Shaping a nanobody to fit NlpE

An aspartate set between two cysteines in a loop is the landmark of this site on the copper resistance protein NlpE from Capnocytophaga. The sequence shown may be a single domain of the protein, and the binder is a nanobody. Every structure and binding effect described here is computed, and none has been measured.

Target: MKKILLASVALVLASCGDKAPYEGTYEGTFPCADCDGINVNLTIGKDTYTSEEVMNELTDEDNGKVSYDAQNKVLTLTSEKENGKIQQYQVKEDGSIVFLDEGKEITGTLASYYILKKK

Starting nanobody: QVQLVESGGGLVQAGGSLRLSCAVSGRTFRYRTTGWFRQAPGKEREFVAGISWSGSNTYVADSAKGRFTISRDNAKNSVYLQMDSLKPEDTALYYCAAGAGVVEELVGLLSLWDYWGQGTQVTVSS

Residues are numbered sequentially along each chain, without an antibody numbering scheme. In the starting model, the binder's CDR1 meets an acidic patch that includes target Glu53, Glu57 and Asp60. CDR2 holds the landmark, target Asp34, while CDR3 lies across target Phe99, Asp101, Ile106 and Tyr114. Each design is made from the running best and compared with it.

1. What does G101P do in CDR3? Result: It is predicted to improve binding. Binder Gly101 only grazes the target's cysteine loop and Ile38, whereas proline rests against target Cys32 and Ile38. The ring adds nonpolar surface and restricts the backbone, and either may help CDR3 settle here. G101P enters the running best.

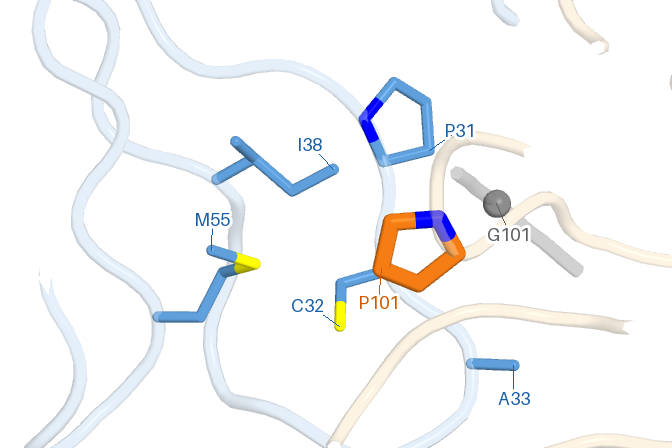
G101P near target Cys32, Ala33 and Ile38, with the old side chain gray, the new one orange and target residues blue. Here and below, any dashes link polar atoms that lie close in one sampled model; only those that persist from model to model count as bonds in the text.

2. How does Y59F, in CDR2, fare? Result: The design underperforms in silico. Neither ring keeps steady contact with the target, so direct contacts do not explain the cost of removing the hydroxyl. Elsewhere, binder Arg30 loses its salt bridge to target Glu57, which hints at an indirect shift. Tyr59 stays.

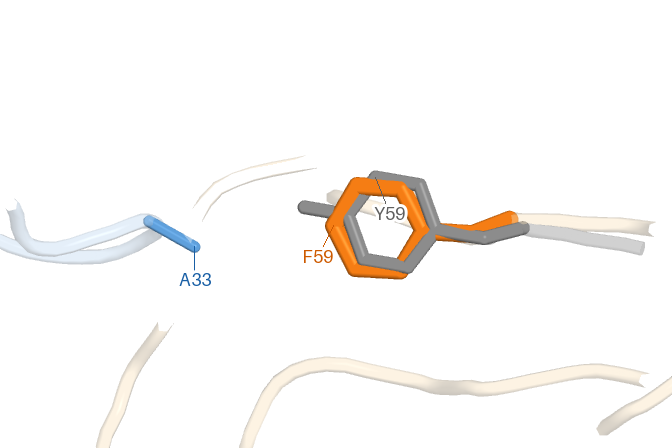
Y59F, shown with target Ala33.

3. What follows from the CDR3 pair L109M/Y115L? Result: Affinity is expected to be greatly reduced. Binder Leu109 touches both target Asp101 and Ile106, but methionine keeps only Asp101. Leucine at 115 still meets target Glu82, as tyrosine does. The lost nonpolar contact may matter, though CDR1 contacts also slip and neither substitution is tested alone. Both are dropped.

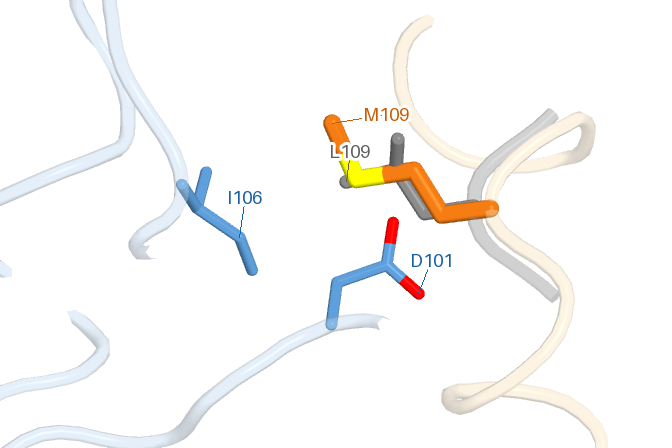
L109M beside target Asp101 and Ile106.

4. What is the effect of R30N in CDR1? Result: It is predicted to impair binding. Binder Arg30 forms a salt bridge with target Glu57 and leans on target Leu58. The shorter, neutral asparagine finds no lasting partner, and neighboring binder Tyr31 loses part of its footing. This acidic edge seems to suit a long, positive side chain, and Arg30 remains.

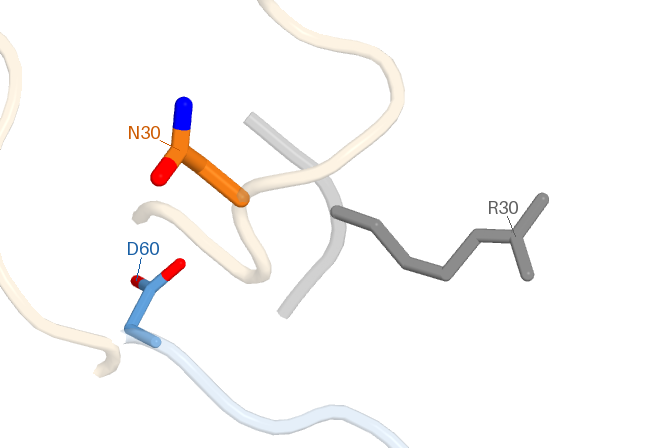
R30N near target Asp60, with the old binder laid onto the new pose.

5. How does R30W/Y31N in CDR1 compare? Result: This pair underperforms the running best in silico. Tryptophan preserves the contact with target Leu58 but cannot form the salt bridge. Binder Tyr31 spans target Asp34, Cys35 and Met55 through Leu58, with a hydrogen bond to Glu57, while asparagine reaches only Met55. Either loss could be responsible, and the pair is set aside.

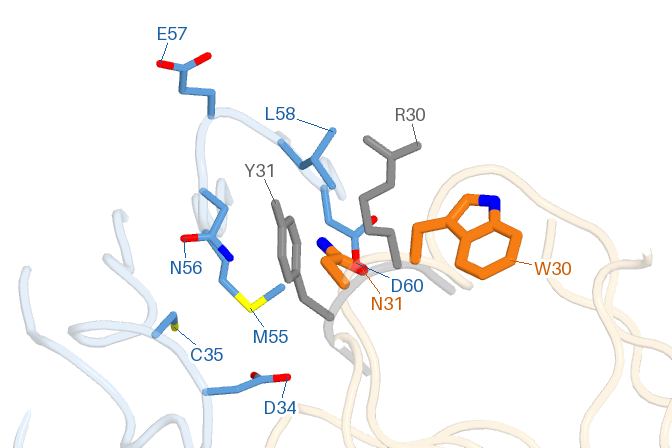
R30W/Y31N among target Asp34, Met55, Glu57 and Leu58.

6. What about Y31N/L112I, spanning CDR1 and CDR3? Result: The design is predicted to impair binding severely. No reliable docking arrangement emerges, so new contacts cannot be described. The substitutions remove the broad ring of binder Tyr31 and reshape Leu112, which sits against target Phe99, Ile106 and Tyr114. Disturbing both patches may be too much, but their shares cannot be separated. Neither change is kept.

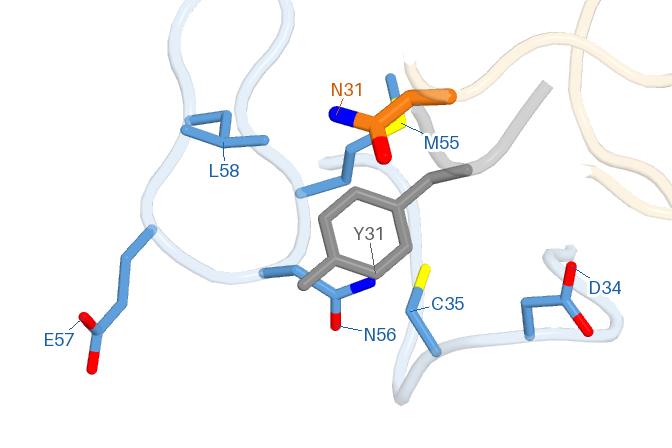
Y31N, shown with target Asp34, Met55, Glu57 and Leu58.

7. What happens with S54R in CDR2? Result: It is expected to reduce affinity sharply. Binder Ser54 hydrogen-bonds to target Asp34 through both its backbone and its hydroxyl. Arginine keeps the backbone bond but forms no salt bridge, despite its complementary charge, and several CDR1 contacts disappear. A small hydrogen-bond donor probably fits this spot better, and Ser54 is retained.

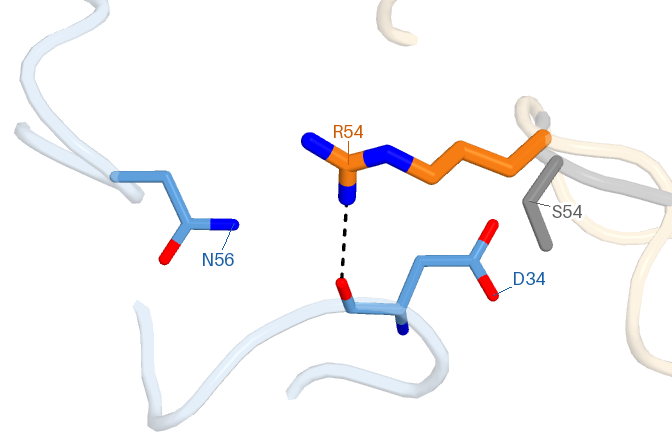
S54R beside target Asp34 and Asn56.

8. What does Y31F do in CDR1? Result: It underperforms by a wide margin in silico. The complex cannot be modelled with confidence, although only a hydroxyl is removed. That suggests binder Tyr31's hydrogen bond to target Glu57 helps position the loop. Design 5 still docks without this tyrosine, however, so the bond is not an absolute requirement. Tyr31 stays.

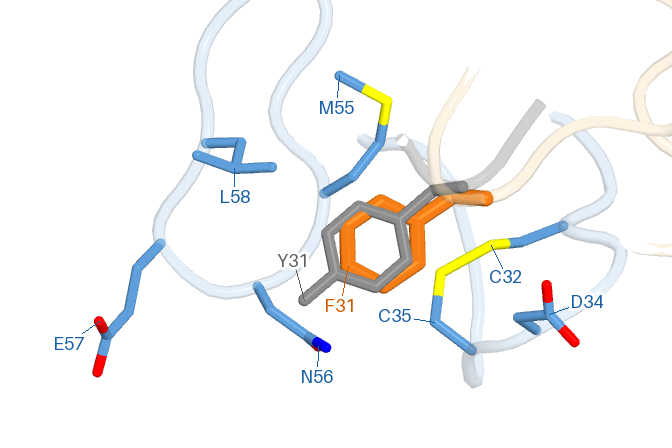
Y31F near target Asp34, Met55, Asn56 and Glu57.

9. How does the CDR3 substitution V102K fare? Result: Binding is predicted to be strongly impaired. Binder Val102 only brushes target Ala33, yet with lysine the placement of the nanobody becomes uncertain. That faint contact explains little, though a long, charged side chain may be awkward beside this nonpolar stretch of the loop. The lysine is discarded.

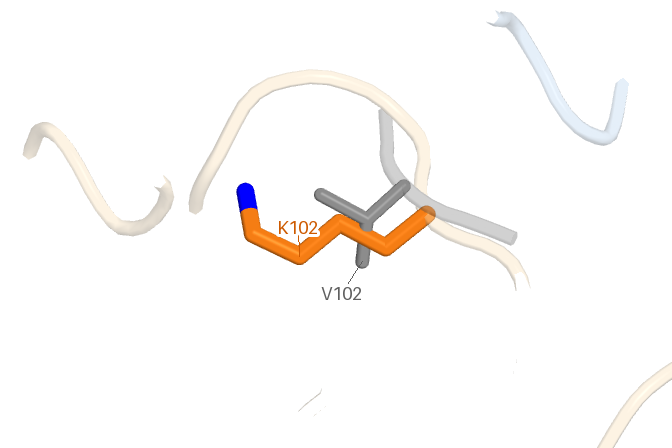
V102K, with no target residue close enough to be drawn.

10. What comes of V103G/L106V in CDR3? Result: The design performs about the same in silico. Glycine gives up binder Val103's contact with target Leu110. Valine at 106 still touches that leucine but no longer reaches target Tyr114. This edge of the interface appears to tolerate smaller side chains, and the running best is unchanged.

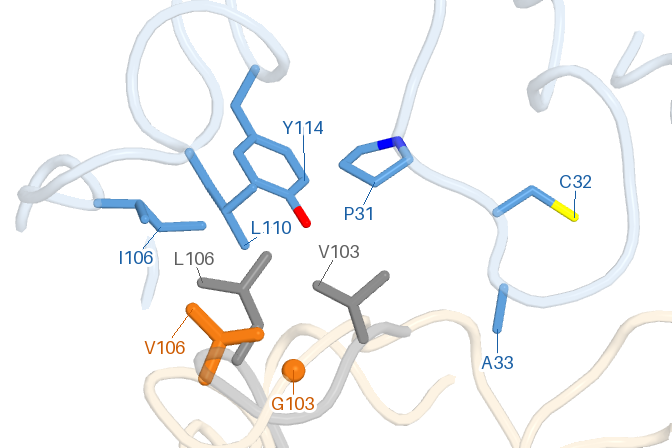
V103G/L106V near target Pro31, Leu110 and Tyr114.

11. What does A100R do in CDR3? Result: It is expected to enhance affinity. Binder Ala100 scarcely reaches target Ile38, while arginine extends along target Phe30 and forms a salt bridge with target Glu53. Its nonpolar stem and charged tip suit these partners, apparently outweighing the nearby positive charge of target Lys85. A100R joins G101P in the running best.

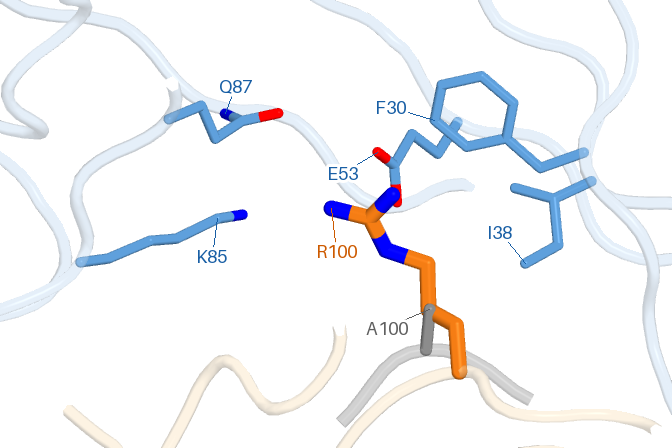
A100R among target Phe30, Ile38, Glu53, Lys85 and Gln87.

12. How does S52N/V102L, across CDR2 and CDR3, compare? Result: The pair outperforms the running best in silico. Asparagine sits against target Asp34, which serine only skims. Binder Val102 by now contacts target Pro31, Cys32 and Ala33, and leucine retains just a light touch on Ala33. Meanwhile, binder Pro101 gains contacts with target Cys32 and Met55 and a backbone hydrogen bond to Ala33, although CDR1 loses some contacts. The loop may be better seated, but neither substitution can take the credit alone. Both are carried forward.

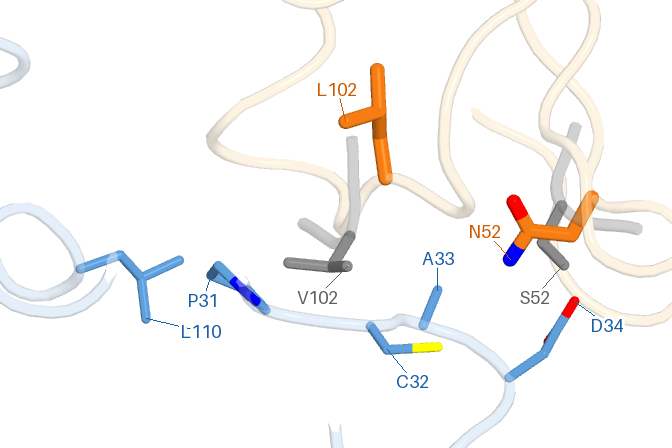
S52N/V102L along target Pro31, Cys32, Ala33 and Asp34.

13. What is the effect of V103P in CDR3? Result: Predicted binding is essentially unchanged. Binder Val103 now lies against target Ala33, and proline trades that for target Pro31 and Leu110. One small nonpolar contact surface seems as useful as another, in keeping with the tolerance seen in design 10. Val103 remains.

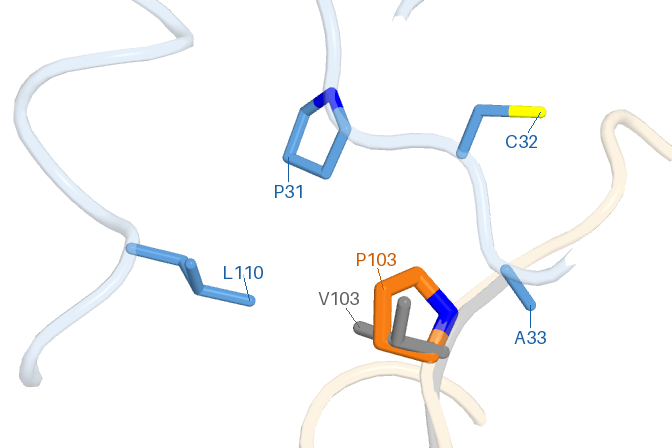
V103P near target Pro31, Ala33 and Leu110.

14. What follows from D114S in CDR3? Result: Affinity is expected to stay about level. Aspartate and serine both touch target Lys85, and binder Asp114 has no salt bridge to lose in the running best. Its charge therefore seems to contribute little. The substitution is not adopted.

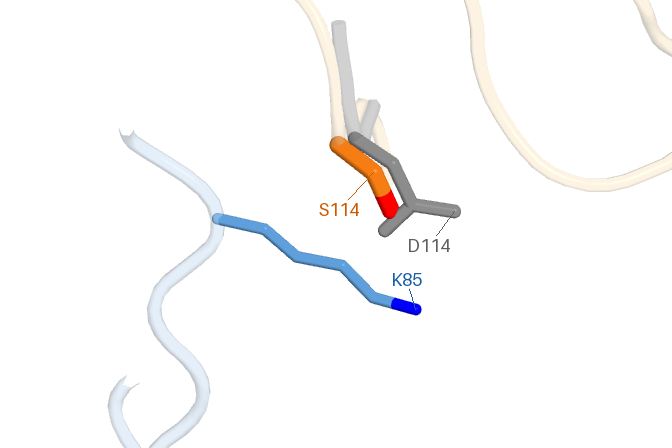
D114S beside target Lys85.

15. What happens when R100A restores the starting residue in CDR3? Result: A large reduction in affinity is expected. Binder Arg100 now lies along target Phe30 and Ile38, pairs with Glu53 and hydrogen-bonds to Gln87. Alanine sustains none of these contacts. Together with design 11, this marks the arginine as a likely anchor, and it stays.

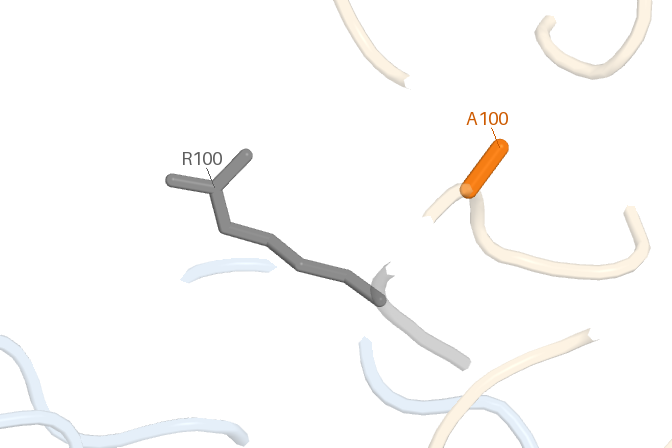
R100A, with the old binder laid onto the new pose and no target residue close enough to be drawn.

16. And the CDR3 reversion P101G? Result: It is predicted to impair binding. Glycine gives up proline's contacts with target Cys32, Ile38 and Met55 and the backbone bond to Ala33. Binder Arg100 also loses its bond to target Gln87, so the proline may help aim its neighbor. New contacts from binder Thr28 evidently do not compensate, and Pro101 is kept.

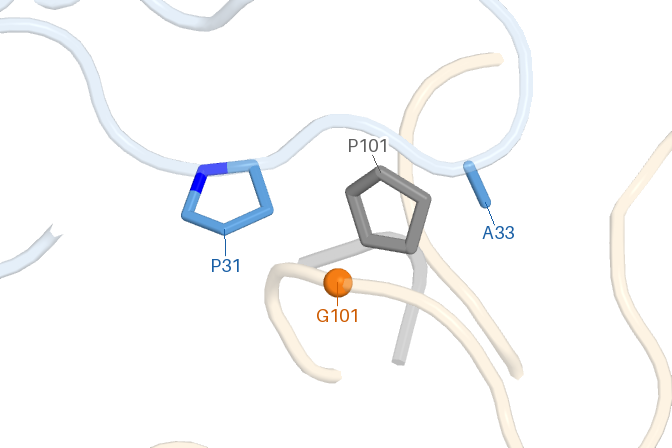
P101G near target Pro31 and Ala33, with the old binder laid onto the new pose.

17. How does L102F fare in CDR3? Result: The design underperforms heavily in silico. Like leucine, phenylalanine makes only glancing contact with the target's cysteine loop, and binder Leu106 loses touch with target Pro31. These small differences hardly explain so large a drop. Considered with the lysine in design 9, the position may prefer a moderately sized aliphatic residue. Leu102 stays.

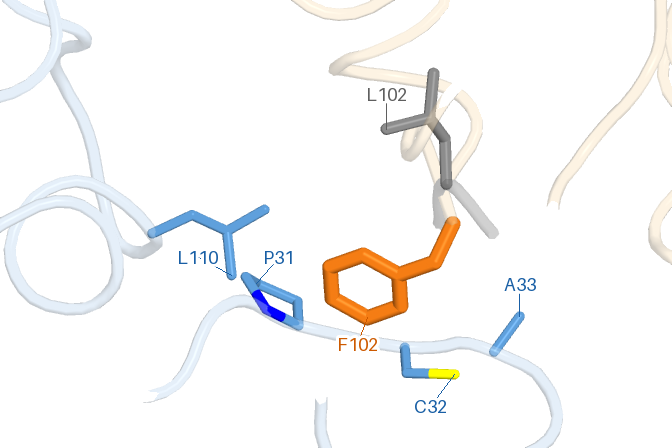
L102F near target Pro31, Ala33 and Leu110.

18. What does N57I do in CDR2? Result: No clear change in binding is predicted. Asparagine and isoleucine both just graze target Ala33 and Asp34, which may be why polarity matters little here. Binder Asn52 loses its contact with Asp34 without evident cost. The running best stands.

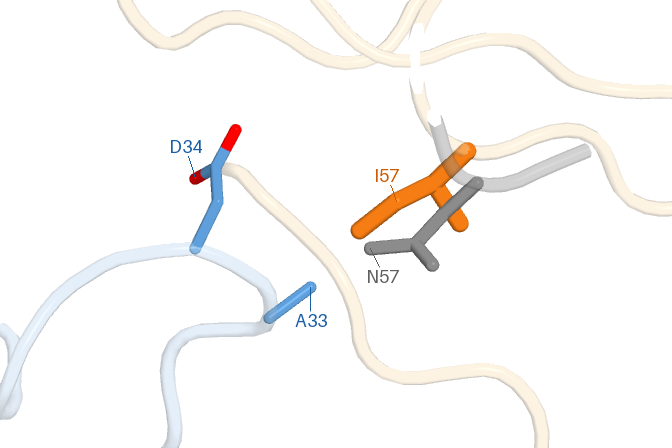
N57I beside target Ala33 and Asp34.

The best design overall is design 12, carrying S52N/A100R/G101P/V102L. It far outperforms the starting nanobody in silico, and its interface is modelled with confidence.

Final nanobody: QVQLVESGGGLVQAGGSLRLSCAVSGRTFRYRTTGWFRQAPGKEREFVAGINWSGSNTYVADSAKGRFTISRDNAKNSVYLQMDSLKPEDTALYYCAAGRPLVEELVGLLSLWDYWGQGTQVTVSS

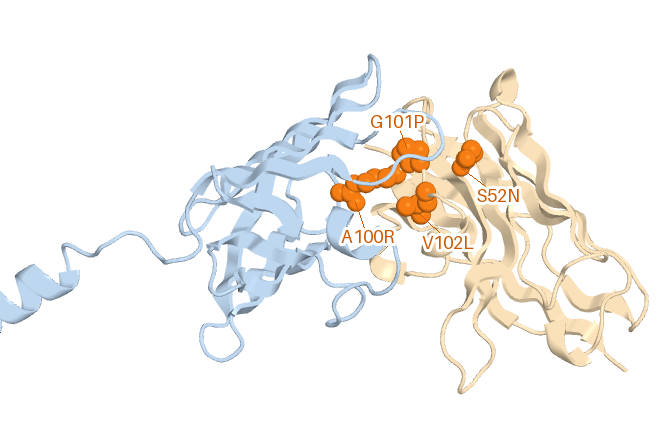
The final complex, with the target pale blue, the binder pale orange and side chains that differ from the start as orange spheres.

What does this target want from a binder? The predictions favor arginine at binder position 100, reaching past target Phe30 and Ile38 to Glu53, and proline at 101, fitted against target Cys32, Ile38 and Met55. Both are supported by introducing the residue and later removing it. In CDR1, they favor a positive Arg30 and a hydroxyl-bearing Tyr31, both directed at target Glu57. Near the cysteine loop they favor a small Ser54 and the pairing of Asn52 with Leu102.

Binder residues 109 to 112 cover the other patch in the model, with leucines against target Phe99, Ile106 and Tyr114 and Ser111 hydrogen-bonded to target Asp101. Their individual contributions remain untested. Binder positions 57, 103, 106 and 114 tolerate the changes tried, without predicted gain.

The predictions argue against shortening Arg30 or Arg100, removing the hydroxyl from Tyr31 or Tyr59, placing lysine or phenylalanine at 102, and placing arginine at 54. Even on this acidic surface, added positive charge is favored only where the modelled side chain actually pairs with an acid.